The target is a four helix bundle protein from Anaerolineales.

Target sequence: MDKKAFQNRTKQLALRIIKLAEALPPGRTGDIIGRQIVRSATSVGANYRAACRAKSPADFLNKLKIVEEEADETLYWLELIVEAELLSETRLSEIISETNEIVAMTVAAIKTQKRKQK

Starting binder sequence: MSEETFEKAKKAAKKLAKIAKKRGKGKIKEELAKYAKELAGEDEDPEFLFDLMEYYVERLYKQ

In silico complex, binder last:
């Protein structure tokens, strides 16, 4: 996996989620979900950046696991936003697809890293 | 990994998942290894591509 390209993809995801959160309906539900998804999405990129600066292969693997958790949580919030009809599915289809790809790449990277550390 | 290689890997995984649903998961790992070698460019890791395609096959097979 190209580390520089993936750092950029995860940053762009965070920026798109920040914009999406601004579009959520005003009110308690929109405010709560917006806060949660912004936290998880920005954490994806922040933790991947930390992974790229890891001090050891074990530290790198641990940071990747955090990236996976935060990316999967971001996907969960997106699913809730669609299913609760807070934003249209057509508006979110591309960001859901990108989030799915980030999860897939992170899971694959963890598996590859585990094999190489034996 | 290029965007082109990534999209080709996804398409291959979708094809293998359809085959697995029809005929079972028989030789899926052997086919995954074959596709990973064929799709990987000179600077791309076939082990990563294998793991990426396996991830997609597992999720699509369960659907």
């Amino acid at each position: 996996m190209d580390k520089k390209a993936f750092q950029n993809r995860t940053k762009q995801l965070a920026l798109r989620i920040i914009k999406l959160a601004e579009a959520l309906p005003p009110g308690r539900t929109g405010d709560i979900i917006g806060r949660q998804i912004v936290r998880s999405a920005t954490s994806v990129g922040a933790n991947y950046r930390a992974a790229c600066r890891a001090k050891s292969p074990a530290d790198f693997l641990n940071k990747l696991k955090i990236v996976e958790e935060e990316a999967d949580e971001t996907l969960y919030w997106l699913e809730l936003i669609v299913e609760a009809e807070l934003l249209s599915e057509t508006r979110l289809s591309e960001i859901i697809s990108e989030t799915n790809e980030i999860v897939a790449m992170t899971v694959a990277a963890i598996k590859t890293q585990k094999r190489k550390q034996k | 990994m290029s965007e082109e290689t990534f999209e080709k890997a996804k398409k291959a995984a979708k094809k293998l998942a359809k085959i697995a649903k029809k005929r079972g998961k028989g030789k899926i790992k052997e086919e995954l290894a074959k596709y990973a070698k064929e799709l990987a460019g000179e600077d791309e890791d076939p082990e990563f591509l294998f793991d990426l395609m396996e991830y997609y096959v597992e999720r699509l097979y369960k659907q």

Every structure and binding outcome described here is a computational prediction, not a measurement.

Trial 1 introduces F6R, F48I and D51W into the binder. In the starting design, F6 packs against target E101 and M105, and F48 against target M1, M105, A108 and A109. D51 rests on target A108 and K111, hydrogen bonds to the side chain and backbone of T112, and forms a salt bridge with R115. The variant ranks far worse and is discarded. No reliable binding pose emerges, plausibly because two aromatic contacts and a polar network are disturbed at once.

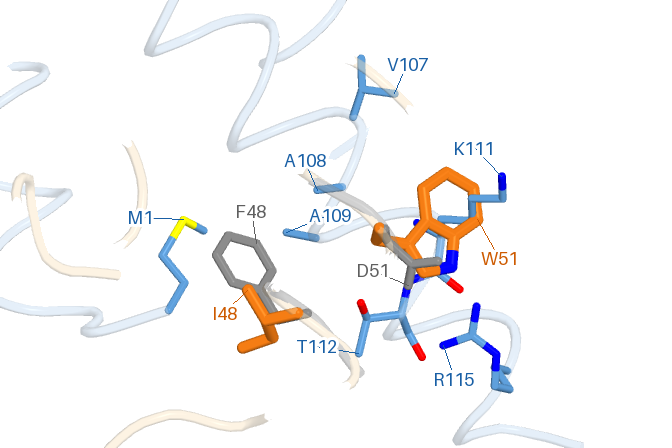
D51W and F48I, laid onto the earlier design's pose near target M1, A108, A109, K111, T112 and R115, with old side chains gray, new ones orange and target residues blue. Each close-up shows one of several predicted models, with close polar atoms joined by dashes; a bond that most other predictions lack is treated as absent in the text.

Trial 2 makes K10R, D45E and E47D, at binder positions that form salt bridges with target E101, K116 and R115, respectively. Computed binding goes down, so the starting design stays. R10 and E45 keep their bridges, while the shorter D47 trades its bridge for packing and a backbone hydrogen bond with R115. All charges are conserved, so side-chain geometry may matter, but no single mutation can be blamed.

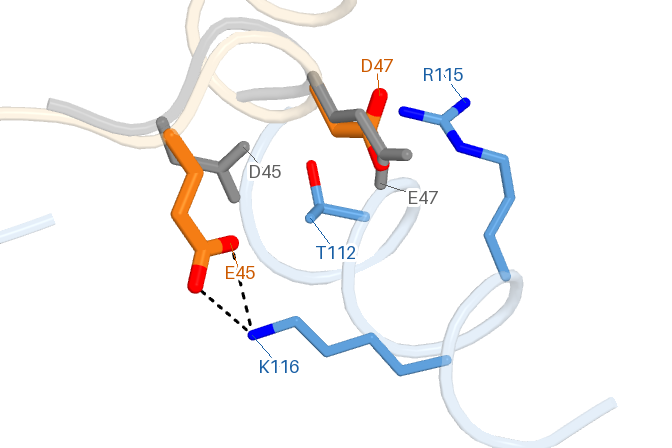
E47D and D45E beside target T112, R115 and K116.

Trial 3 combines K25L in helix 2, E44D in a loop and E47D in helix 3. Of the original residues, only E47 has a steady target contact, its bridge to R115. This variant ranks better and becomes the best design so far. L25 and D44 make no lasting contact, and D47 only grazes target T112 and R115. The contacts do not explain the gain, though the bridge from position 47 appears dispensable.

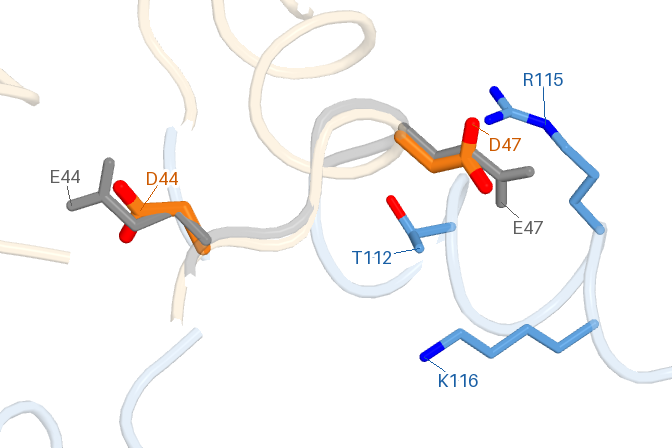
E47D and E44D with target T112, R115 and K116.

Trial 4 tests E54D and Y55H in helix 3, where E54 pairs with target K111 and Y55 lies against target A104 and V107. The pair is predicted to diminish binding and is dropped. D54 scarcely reaches K111, H55 keeps the tyrosine's partners, and binder D47 gains a backbone hydrogen bond with target T112. The lost salt bridge could contribute, as could placing a smaller, more polar ring on a nonpolar patch.

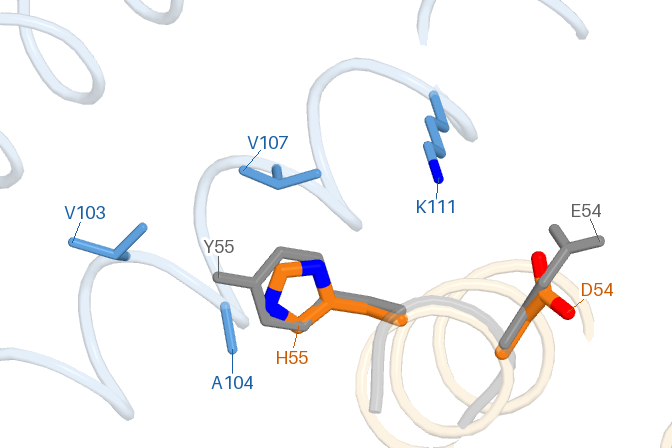
Y55H and E54D near target V103, A104, V107 and K111.

Trial 5 brings together D45R, F48M and Y55F. The loop residue D45 bridges to target K116, F48 sits on the patch around target M105, and Y55 covers target A104 and V107. The result is far inferior by the score and is not kept. Its placement on the target is uncertain. Arginine may be repelled by K116, and flexible methionine may replace the flat ring of F48 poorly.

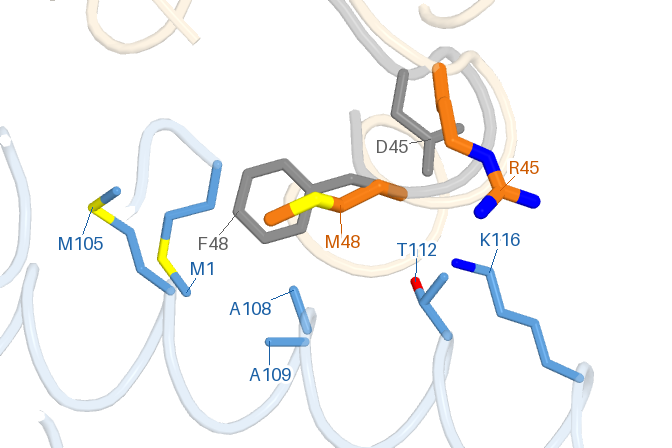
F48M and D45R with target M1, M105, A108, A109, T112 and K116.

In trial 6, the mutations are D47T, Y55F and Y56H, all in helix 3. D47 lightly contacts target T112 and R115, both tyrosines touch target A104, and Y55 also meets V107. Computed binding falls sharply, leaving the trial 3 design in place. T47 packs against T112 and F55 retains both partners, but H56 hardly touches A104. Poorer coverage of that alanine is one possible cause, alongside the loss of an acid and both tyrosine hydroxyls.

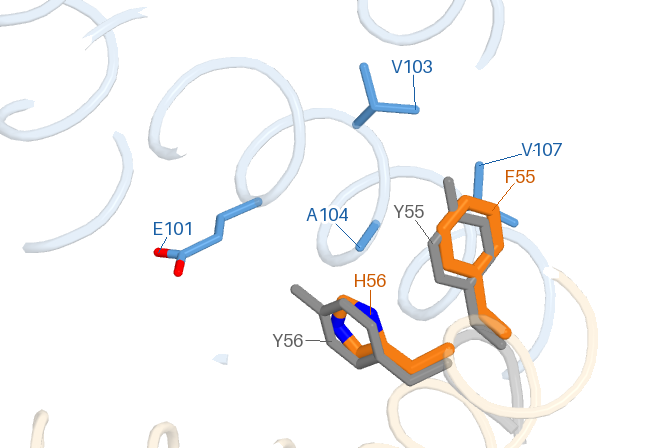
Y55F and Y56H facing target E101, V103, A104 and V107.

Trial 7 pairs F48W with E54Q, altering the ring on target M1, M105, A108 and A109 and the acid that bridges to target K111. The variant is expected to be a weaker binder and is set aside. W48 keeps all four partners and adds a hydrogen bond to the M105 backbone, while Q54 hydrogen bonds to K111. The added bond may not make up for a bulkier ring or a lost charge pair.

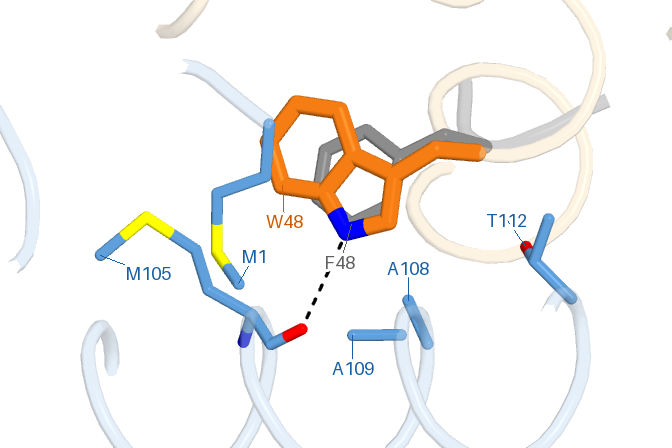
F48W among target M1, M105, A108, A109 and T112.

Trial 8 makes D47E and E54D, lengthening the acid that grazes target T112 and R115 and shortening the one paired with target K111. It ranks about the same, and the best design so far is unchanged. E47 regains the R115 bridge, and this time D54 does bridge to K111. Either acid seems workable at both positions, although opposing effects could cancel.

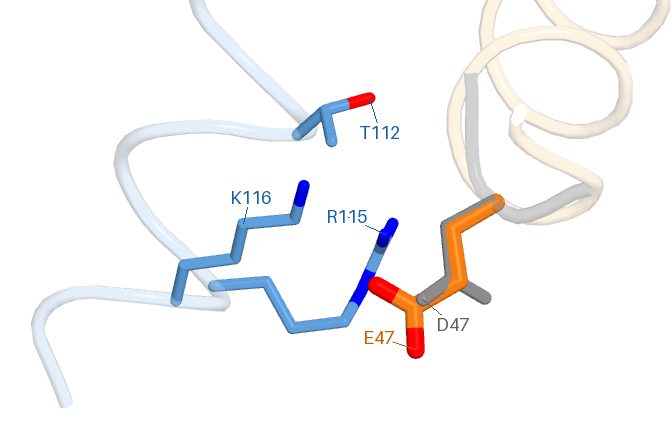
D47E next to target T112, R115 and K116.

Trial 9 introduces A9V in helix 1 and L32Q in helix 2, where neither original residue makes steady contact with the target. The mutations are predicted to boost binding, and both are carried forward alongside those of trial 3. V9 and Q32 also lack steady target contacts. An effect on the binder's own packing is conceivable, but the interface offers no clear explanation.

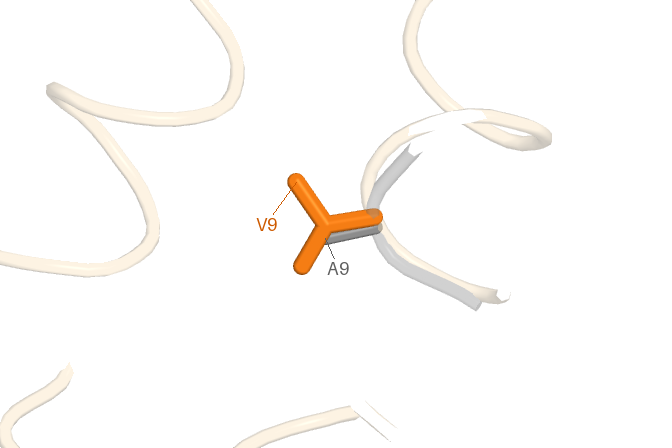
A9V, with no target residue close enough to be drawn.

Trial 10 applies F48I, D51F and Y56R to helix 3. F48 covers the patch around target M105, D51 bonds to target T112 and R115, and Y56 rests on target A104. The design ranks far worse and is rejected. The prediction cannot place it with confidence. Phenylalanine cannot reproduce the aspartate's polar bonds, and isoleucine and arginine may fit poorly where aromatic rings lay.

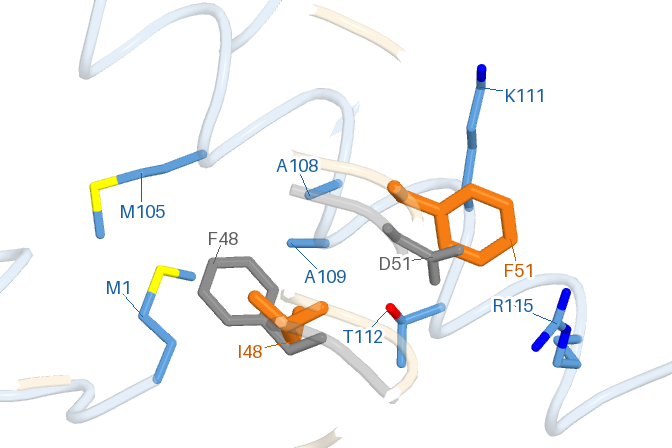
D51F and F48I with target M1, M105, A108, A109, K111, T112 and R115.

Trial 11 consists of L52R and Y56A. Binder L52 nestles against target A104, M105 and A108, and Y56 shares A104. A much weaker binder is expected, so neither mutation is retained. There is no dependable pose. Arginine probably brings an unpaired charge onto a nonpolar surface, while alanine removes most of the neighboring side chain.

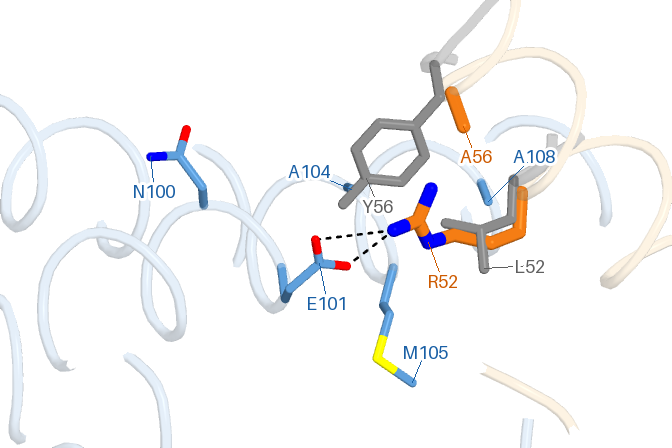
L52R and Y56A near target N100, E101, A104, M105 and A108.

Trial 12 makes M1Q and D51T. In the best design so far, the binder's own M1 packs against target M105, and D51 holds its network with target T112 and R115. Computed binding drops steeply, and the variant is discarded. Q1 only brushes target D2. T51 still lies on target A108 and K111, but loses both bonds to T112 and offers R115 a hydrogen bond in place of a salt bridge. These polar losses are a likely cause, though the missing methionine contact may add to them.

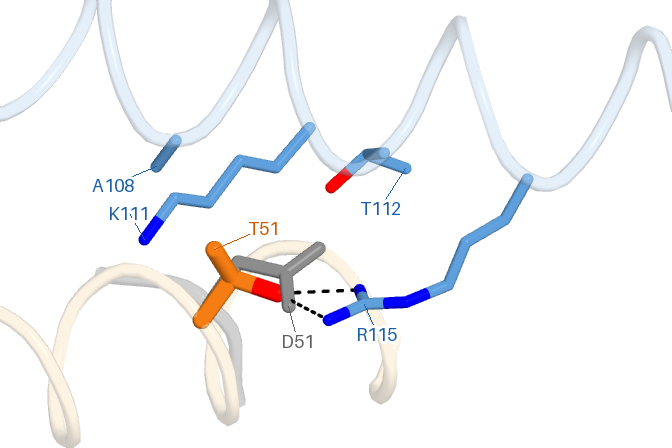
D51T beside target A108, K111, T112 and R115.

Trial 13 tests E7Q and D47E. E7, in helix 1, sits near the like-charged target E101, and D47 in the current design has a backbone hydrogen bond with target R115. Predicted binding is essentially unchanged, and the trial 9 design stays. Q7 has little contact with E101 and E47 bridges to R115, but binder E3 now approaches E101. The repulsion may simply have moved, and once again a variant with the restored bridge shows no net gain.

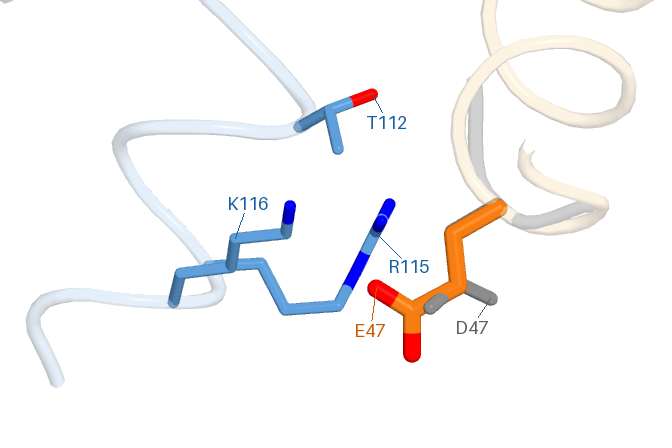
D47E with target T112, R115 and K116.

Trial 14 combines F48K, D51Q and E54Y, replacing the ring on the target's M105 patch and the acids paired with target R115 and K111. By the score, the variant is greatly inferior, and it is dropped. No trustworthy pose is found. Putting lysine on a nonpolar patch while removing two acids opposite basic residues probably spoils both kinds of complementarity.

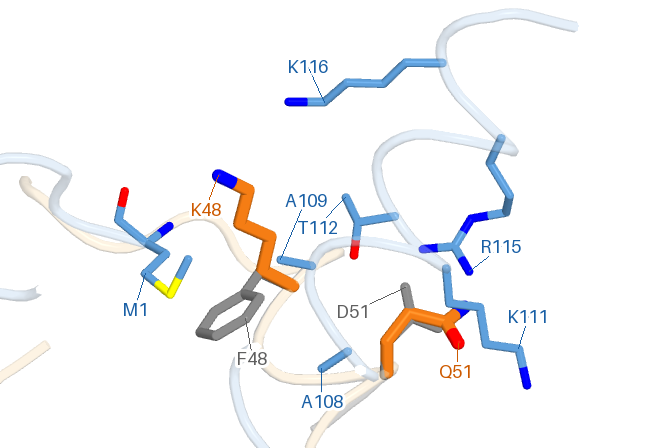
D51Q and F48K, laid onto the earlier design's pose near target M1, A108, A109, K111, T112, R115 and K116.

Trial 15 introduces D47E, Y55M and Y56F. D47 has its backbone hydrogen bond with target R115, Y55 contacts target A104 and V107, and Y56 contacts A104. The set is predicted to diminish binding greatly and is not adopted. E47 bridges to R115, M55 keeps the tyrosine's partners, and F56 touches target E101 as well as A104. Binder R59 gains contacts with target A104 and the N100 backbone, while E7 moves away from E101 and F48 loses target M105. Since D47E appears in two neutral trials, the tyrosine replacements are the likelier cause, perhaps through a shift in how helix 3 sits.

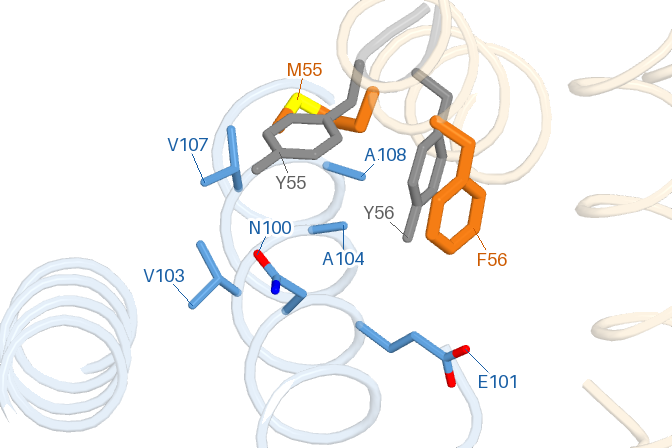
Y55M and Y56F facing target N100, E101, V103, A104, V107 and A108.

Trial 16 pairs L52D with E54Y, changing the leucine on target A104, M105 and A108 and the acid that bridges to target K111. It ranks far worse, and the best design so far stands. The binding pose is unresolved. Together with trial 11, this suggests that a charge of either sign is poorly tolerated at position 52, although neither trial changes it alone.

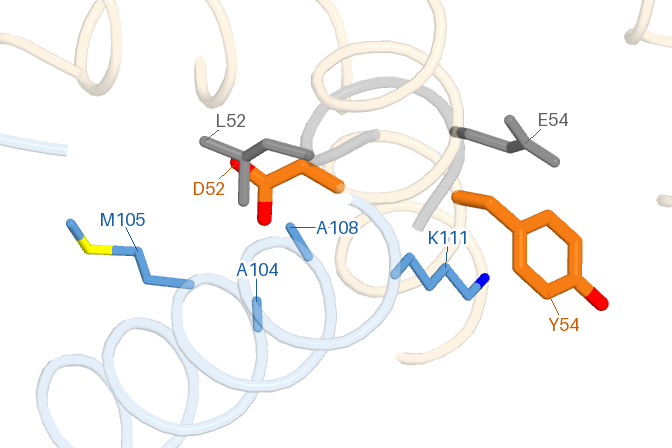
L52D and E54Y with target A104, M105, A108 and K111.

Trial 17 makes D51W and E54Y, replacing the acid bonded to target T112 and R115 and the acid paired with target K111. Computed binding goes down, and the mutations are not kept. W51 packs against target A108, K111 and T112 without polar bonds, Y54 has no lasting contact, and binder Y55 gains target V103. The added packing seems unable to repay the lost hydrogen bonds and salt bridges. Because a pose survives here, the more severe result of trial 1 probably involves F6R or F48I as well.

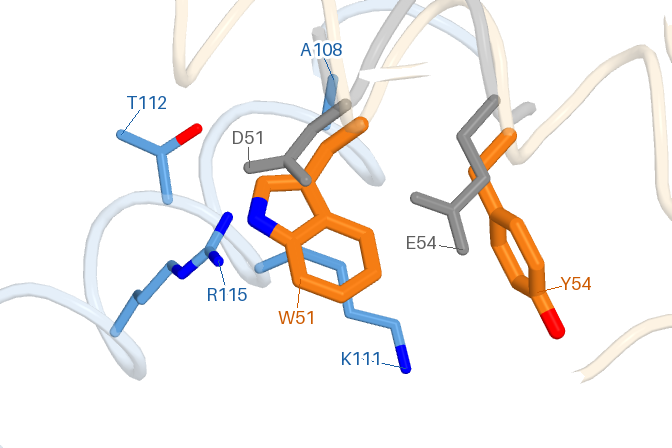
D51W and E54Y near target A108, K111, T112 and R115.

The best design overall comes from trial 9. It carries A9V, K25L, L32Q, E44D and E47D, ranks better than the start and has a confidently predicted interface.

Final binder sequence: MSEETFEKVKKAAKKLAKIAKKRGLGKIKEEQAKYAKELAGEDDDPDFLFDLMEYYVERLYKQ

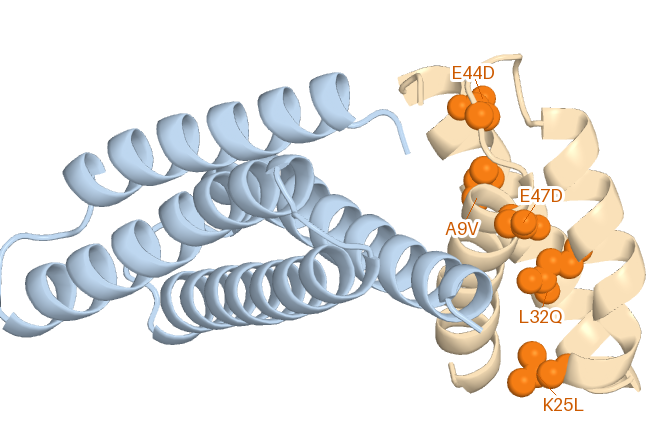
The whole final complex, with the target pale blue, the binder pale orange and the side chains that differ from the start as orange spheres.

For this target, the predictions favor a binder that covers the nonpolar patch of target A104, M105, V107, A108 and A109 and places acids opposite the adjacent K111, R115 and K116. Binder helix 3 carries most of this interface, with phenylalanine at 48, leucine at 52 and tyrosines at 55 and 56, supported by M1 and F6 on target M105. Aspartate is favored at binder position 51, where it bonds to both target T112 and R115. Acids at binder positions 45 and 54 and lysine at 10 pair with target K116, K111 and E101, respectively, while position 47 accepts either aspartate or glutamate.

The predictions disfavor charges at binder positions 48 and 52, replacement of D51, and substitution of the interface aromatics, even by similar residues. These preferences are inferred from mutations made in groups. Both computed gains come from sets of mutations lying mostly outside the interface, which favors preserving the central contacts while varying the rest of the binder.